The starting design is a 113-residue nanobody set against a largely helical face of a putative Fis-like DNA-binding protein from Gammaproteobacteria. All structures and binding effects here are computed estimates that await experimental confirmation.

Target: MGPGPANDEPAAVSSSSGERTETLGQSVTRAVQNYLGAMEEQRVDDLYELVLTQVERPLLECAMRHTGDNQSRAAELLGVSRGTLRARLKKYGML

Starting nanobody: QVQLQESGGGLVQPGGSLRLSCAASGTIISITAMGWYRQAPGKERELVASISLKGRTNYAESVEGRFTISRDNVKNTLYLQMNSLKPEDTAMYYCRDFISNSWGQGTQVTVSS

Here is the predicted structure of the unmutated complex.
Amino acid sequence: MGPGPANDEPAAVSSSSGERTETLGQSVTRAVQNYLGAMEEQRVDDLYELVLTQVERPLLECAMRHTGDNQSRAAELLGVSRGTLRARLKKYGML
Amino acid sequence: QVQLQESGGGLVQPGGSLRLSCAASGTIISITAMGWYRQAPGKERELVASISLKGRTNYAESVEGRFTISRDNVKNTLYLQMNSLKPEDTAMYYCRDFISNSWGQGTQVTVSS
Repeated sequence: MGPGPANDEPAAVSSSSGERTETLGQSVTRAVQNYLGAMEEQRVDDLYELVLTQVERPLLECAMRHTGDNQSRAAELLGVSRGTLRARLKKYGML
Repeated sequence: QVQLQESGGGLVQPGGSLRLSCAASGTIISITAMGWYRQAPGKERELVASISLKGRTNYAESVEGRFTISRDNVKNTLYLQMNSLKPEDTAMYYCRDFISNSWGQGTQVTVSS
């Protein structure tokens, strides 16, 4: 058995402002932990798509808002083809 | 954070029906994986029904065949149709969003003759 983990006590001590910021990775981790914890003994077969949907939808919404609903500019911003963007928007009913 | 508001509870006679609603707000993200829980006095909160992203449902054995969970992704609302109610279904009913681990404040269901 290895030694116990060094506990670098997560910065639960937030900055002096009292507002907590977490990284995107931390947010995804928390969401996955919440979901798996809630499912307990239930079958889970949708984790990848669930997480993808939670991240991709707001990403697309922000990109469209930033570009004033200009799909060509949003596709450029996202680094994808316009065709790919349109397919994703259709998936989420954002066309 | 997602905010959840239950409604539709009340007093009903055995054999009766109620439909609970849980309205989700406070986010632009559609509801996806959610569930209904209940807690009777002196007992622990127990899962009653859940629904996954793809619509797969799960029910506690004690309610299967009598309760139906569903959702309306346009209205961001989760439902629990409760039929053939029994006194043992008396409890505070809560909805839960599994992703955010958010709970509503609950709605009381009382089944009494």

Numbering is sequential along each chain, not by an antibody scheme, and residues belong to the binder unless marked as the target's. CDR3 lays F98 and I99 around target Y35. CDR2 rests L53 on target E49 and L50, while S50, R56 and N58 make polar contacts with the target loop spanning Q42 to D45. CDR1 reaches target L50 and E61. Each variant is compared with its parent, the best design so far.

The first variant combines T32I and K54R. T32 rests against target L50, and K54 has no lasting partner. The pair is probably neutral for predicted binding and is not kept. I32 retains the contact, A33 joins it at target L50, and R54 forms a salt bridge with target E49. An exposed ion pair may barely repay the cost of displacing water.

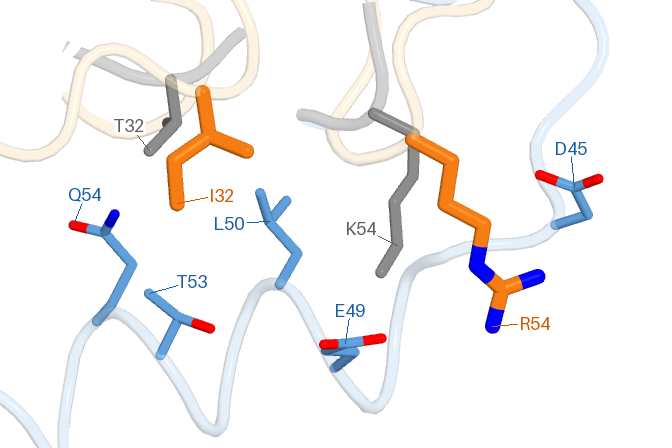
T32I and K54R near target E49 and L50, with old side chains in gray, new ones in orange and target residues in blue. Dashes in these pictures mark polar contacts in a single prediction; only those that persist from model to model count as bonds in the text.

S30L and I99Y change a serine that grazes target Q54 and R57 and an isoleucine seated among target Y35, L50 and Q54. The prediction is affinity-reducing. No reliable pose emerges, so the cause is uncertain, but tyrosine may be too bulky for a site that holds a branched aliphatic side chain.

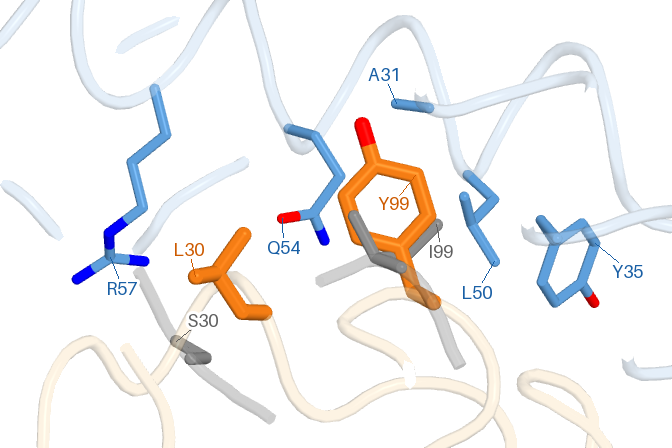
I99Y and S30L with target A31, Y35, L50, Q54 and R57.

L53R and F98L alter two hydrophobic contacts: L53 lies on target E49 and L50, and F98 covers target Y35, A38 and M39. As modeled, the pair appears to impair binding severely. The complex cannot be placed with confidence. Arginine brings charge to a packing site and leucine offers less surface than the ring, so either could be responsible.

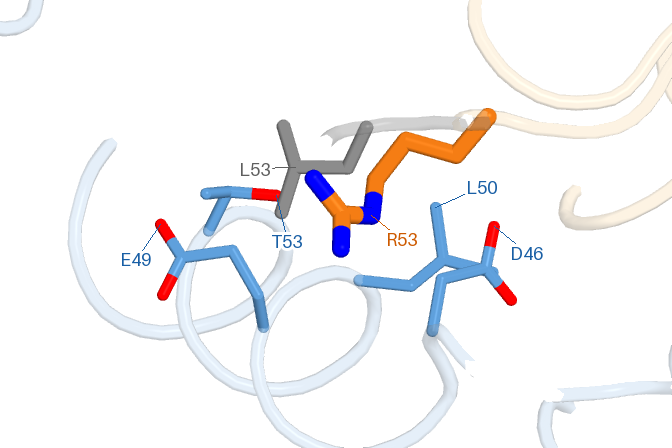
L53R beside target D46, E49, L50 and T53.

S30F and S100R enlarge two peripheral serines, S30 near target Q54 and R57, and S100 near target N34. The computed change is probably neutral, and the parent stays. F30 spreads over target T53, Q54, R57 and P58, while R100 only brushes target Q54. Elsewhere, R96 leaves target A38 and F98 loses its backbone hydrogen bond to target Y35, so losses in CDR3 may cancel the new packing.

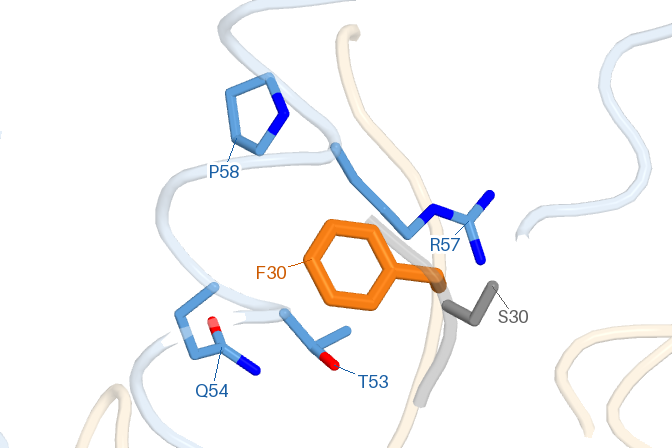
S30F with target T53, Q54, R57 and P58, the old binder overlaid on the new pose.

S50Y and R56W put aromatics opposite the target loop. S50 hydrogen-bonds to target Q42, while R56 bonds to the backbone of target R43 and pairs with target D45. The variant is classed as strongly affinity-reducing in the prediction. There is no dependable pose to inspect, but two large rings plausibly crowd the loop, and tryptophan cannot replace the salt bridge.

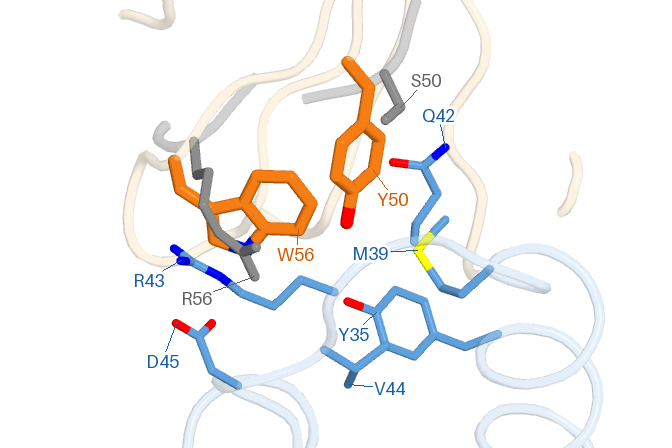
R56W and S50Y with target Y35, M39 and Q42 through D45.

K54G and F98L remove a lysine without a steady contact and the ring lying over target Y35, A38 and M39. This pair appears to weaken modeled binding. The pose is unresolved. A second setback involving F98L suggests that the ring matters, although glycine could also loosen CDR2.

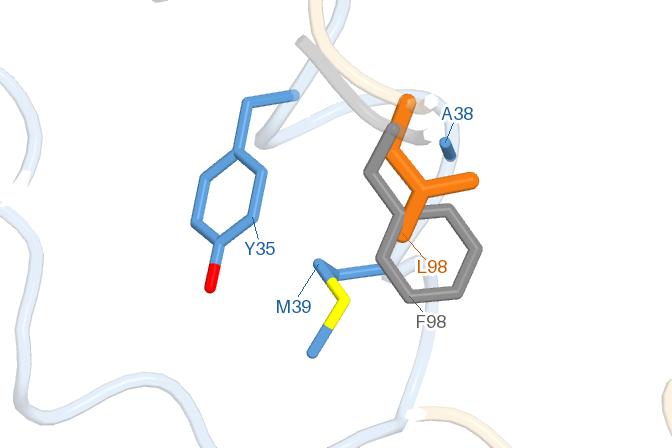
F98L against target Y35, A38 and M39.

K54R and S100L change the same free lysine and the serine skimming target N34. The result is probably a worse binder by prediction, with no trustworthy pose. Because K54R is tolerated alongside T32I, suspicion falls on S100L, though no contacts are available to explain it.

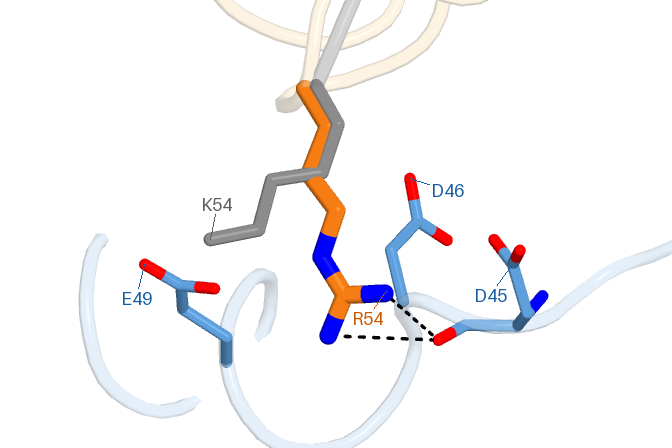
K54R near target D45, D46 and E49.

L53F and I99V enlarge the residue on target E49 and L50 and trim the one on target Y35, L50 and Q54. The predicted classification is strongly affinity-enhancing, and this variant becomes the parent. F53 extends its packing to target D46 and T53 and gains a backbone hydrogen bond to target D46. V99 trades target Y35 for target A31, keeping its other packing and its backbone bond to target N34. Broader coverage by the ring or an easier fit for valine could each contribute.

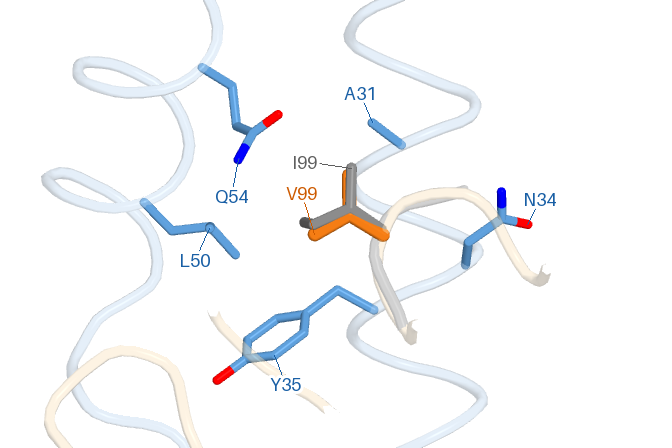
I99V among target A31, N34, Y35, L50 and Q54.

T32K and F53H replace a threonine now only grazing target L50 and Q54, and the ring on target D46, E49, L50 and T53. Modeled binding appears essentially unaffected, and neither substitution is kept. K32 finds no stable partner. H53 covers the same patch, with backbone hydrogen bonds to target Y35 and D46, suggesting that a more polar ring can serve here.

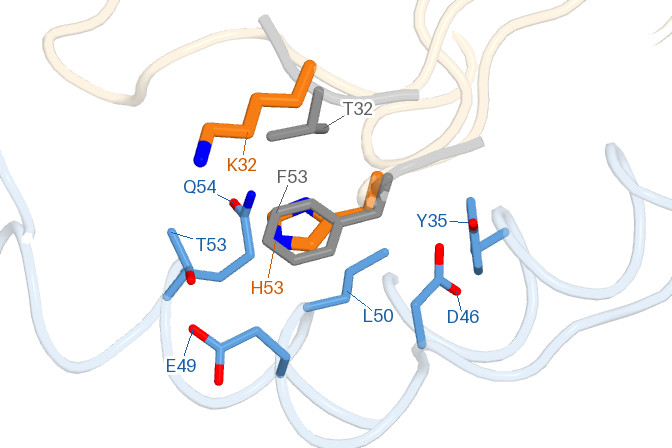
F53H and T32K with target Y35, D46, E49, L50, T53 and Q54.

T32Q and S50D vary that same marginal threonine and the serine bonded to target Q42. Predicted binding is probably unchanged, so the parent stands. Q32 makes no persistent contact, and D50 preserves the hydrogen bond. Aspartate can accept a bond from a glutamine amide, which may let it stand in for serine.

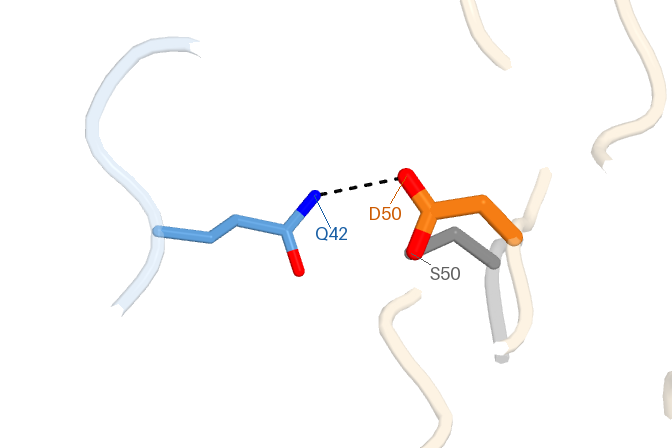
S50D beside target Q42.

I28A and N58K change an isoleucine with no steady contact in this parent and an asparagine that just reaches target Q42. The pair is computed to be affinity-enhancing, and both substitutions pass into the new parent. A28 settles against target R57 and K58 lies along target Q42, although R56 loses its bond to the backbone of target R43. The smaller residue may let CDR1 approach, and the longer one may reach the loop better, but their effects are not separated.

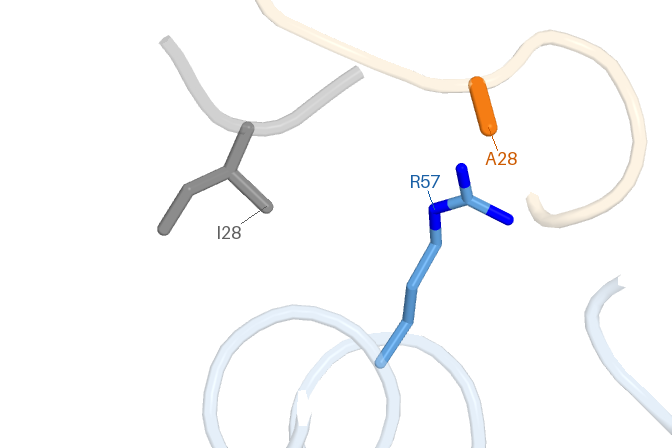
I28A beside target R57, the old binder overlaid on the new pose.

S50P and F53G remove the hydroxyl bonded to target Q42 and the ring covering target D46, E49, L50 and T53. The prediction points to a much worse binder. P50 touches target Q42 without a hydrogen bond, and G53 makes only a backbone bond to target D46. Other contacts of the parent also go: I31 packing with target Q54, the K54 salt bridge to target E49, and the F98 backbone bond to target Y35. Lost packing and altered CDR2 flexibility may unsettle the wider interface.

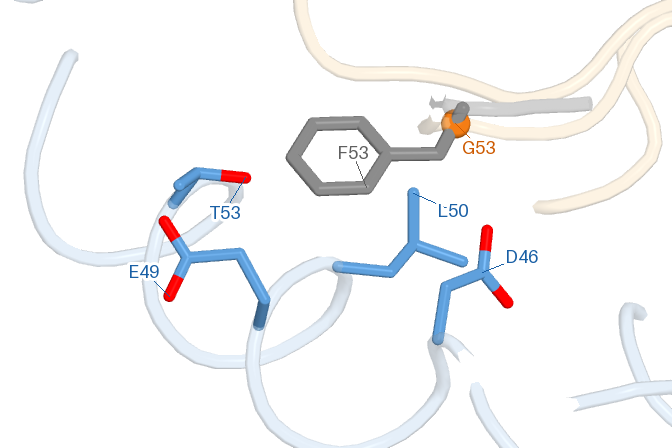
F53G with target D46, E49, L50 and T53.

F53K and R96L exchange the same ring and an arginine resting on target A38. The computed effect is sharply affinity-reducing, and the pose is uncertain. Lysine might seem suited to target D46 and E49, but this result echoes the L53R variant and suggests that the patch favors packing over positive charge. R96L may add to the loss.

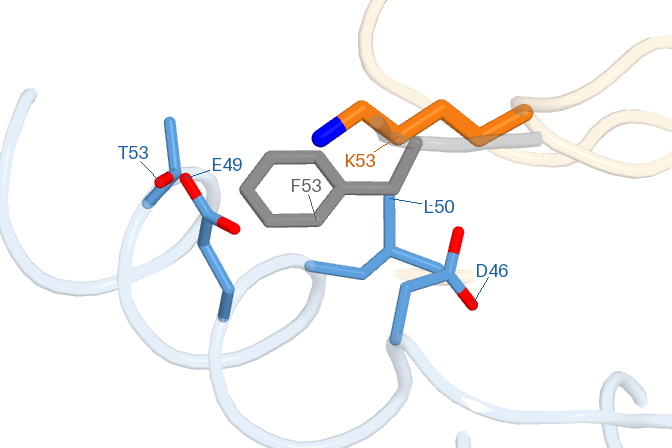
F53K with target D46, E49, L50 and T53.

F53L and R56K restore the original leucine in place of that ring and shorten the residue paired with target D45. In the model, binding appears about the same, and the parent is retained. L53 contacts only target E49 and L50, K56 merely brushes target R43, and S50 loses its bond to target Q42. These losses do not explain the neutral result, which hints that I99V contributes to the earlier gain.

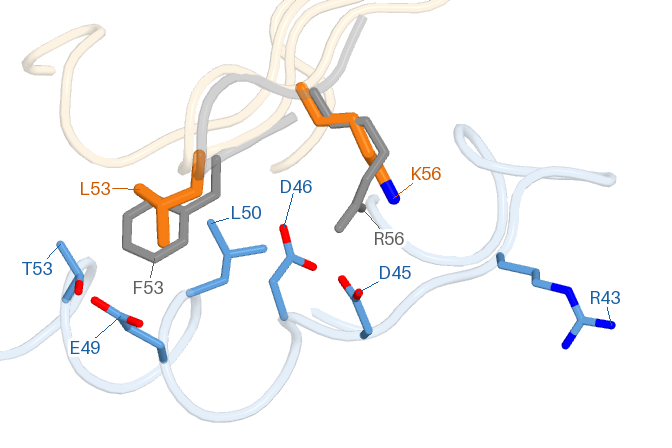
F53L and R56K with target R43, D45, D46, E49, L50 and T53.

T32F and F53K add a ring where threonine skims target L50 and Q54, and remove the one on the patch around target E49. This is probably a far weaker binder by prediction. No pose is well defined. Another large loss with a cation at binder position 53 strengthens that suspicion, though crowding by F32 remains possible.

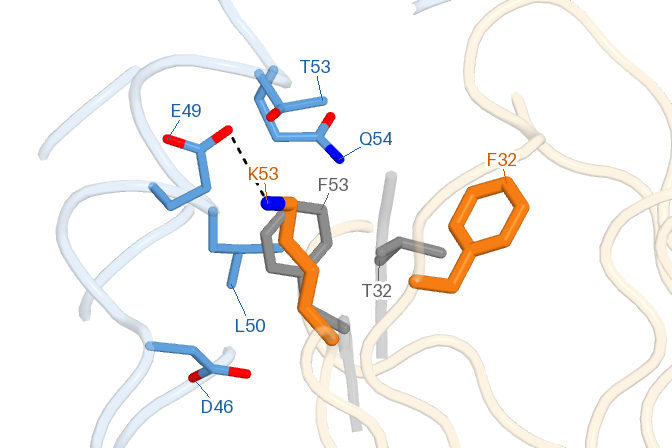
F53K and T32F with target D46, E49, L50, T53 and Q54.

T32A and F98Y trim the same lightly engaged threonine and add a hydroxyl to the ring on target Y35, A38 and M39. The predicted class is strongly affinity-reducing. Y98 keeps those packing partners and A32 still grazes target Q54, but the backbone bond to target Y35 is no longer seen. A hydroxyl may be costly in this nonpolar site, although T32A is not ruled out.

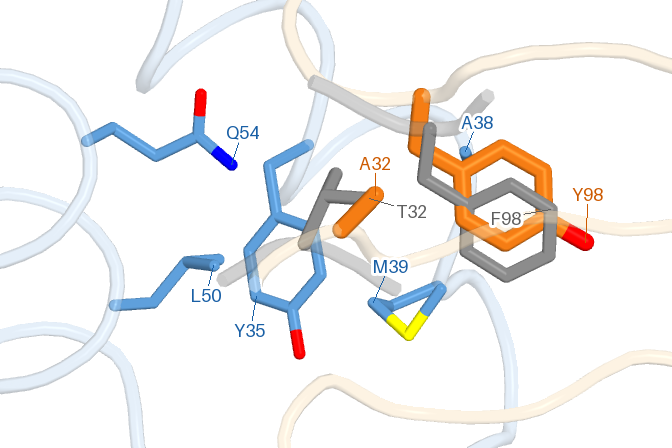
F98Y and T32A with target Y35, A38, M39, L50 and Q54.

I31T and F98A shrink two hydrophobic residues, I31 against target T53, Q54, R57 and Y92, and F98 against target Y35, A38 and M39. The modeled pair appears to impair binding. T31 keeps the backbone bond to target Q54 and adds another hydrogen bond there, but packs only against target T53. A98 scarcely reaches the target helix. The added polar contact probably cannot repay the nonpolar surface lost across the two sites.

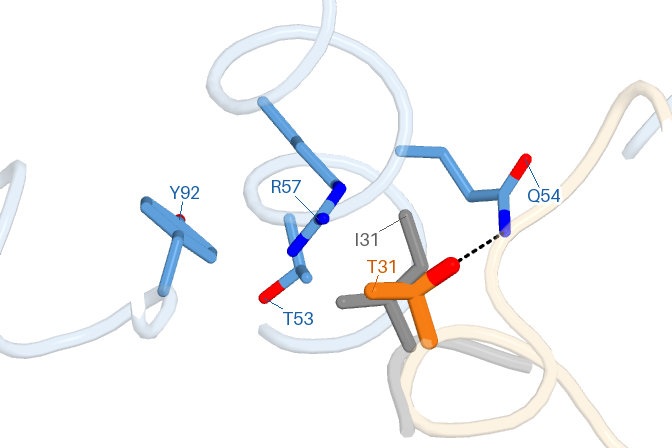
I31T among target T53, Q54, R57 and Y92.

S52D and F53M replace a serine at the edge of target D46 and the ring across target D46, E49, L50 and T53. The computed change is probably neutral and is not adopted. M53 lies against target E49, L50 and T53, suggesting that a flexible hydrophobic chain can replace much of the ring. D52 sits near the like-charged target D46 without an evident net penalty.

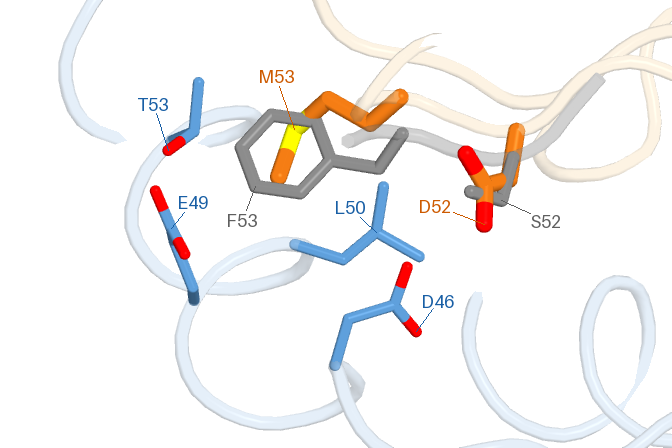
F53M and S52D with target D46, E49, L50 and T53.

The best design overall carries I28A, L53F, N58K and I99V. It is predicted to bind far better than the start, with moderate confidence in the modeled interface.

Final nanobody: QVQLQESGGGLVQPGGSLRLSCAASGTAISITAMGWYRQAPGKERELVASISFKGRTKYAESVEGRFTISRDNVKNTLYLQMNSLKPEDTAMYYCRDFVSNSWGQGTQVTVSS

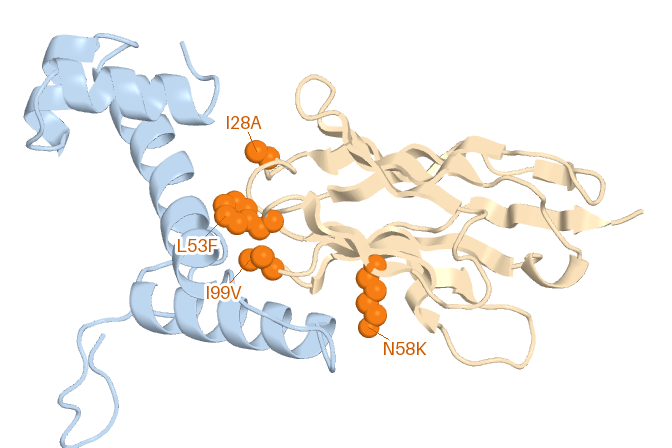
The whole final complex, with the target in pale blue, the binder in pale orange and the side chains changed by I28A, L53F, N58K and I99V as orange spheres.

The predictions favor a binder that packs closely against the target helices and meets the adjoining loop with polar residues. Because substitutions come in pairs, preferences at single positions are inferences. Binder position 98 favors phenylalanine over target Y35, A38 and M39, as every variant with leucine, tyrosine or alanine there fares worse. Position 53 favors a sizable uncharged side chain on target E49 and L50, with phenylalanine, histidine, leucine and methionine all accommodated. Compact valine suits position 99, and isoleucine at 31 supplies packing around target Q54.

At the edges, the predictions favor A28 together with K58, and a small hydrogen-bonding residue at binder position 50 facing target Q42. K54 and R56 pair with target E49 and D45, though gaining or losing a salt bridge need not shift predicted binding. The choices to avoid, on these estimates, are replacing F98, putting glycine or a positive charge at 53, proline at 50, and bulky aromatics at 99 or opposite the target loop at 50 and 56.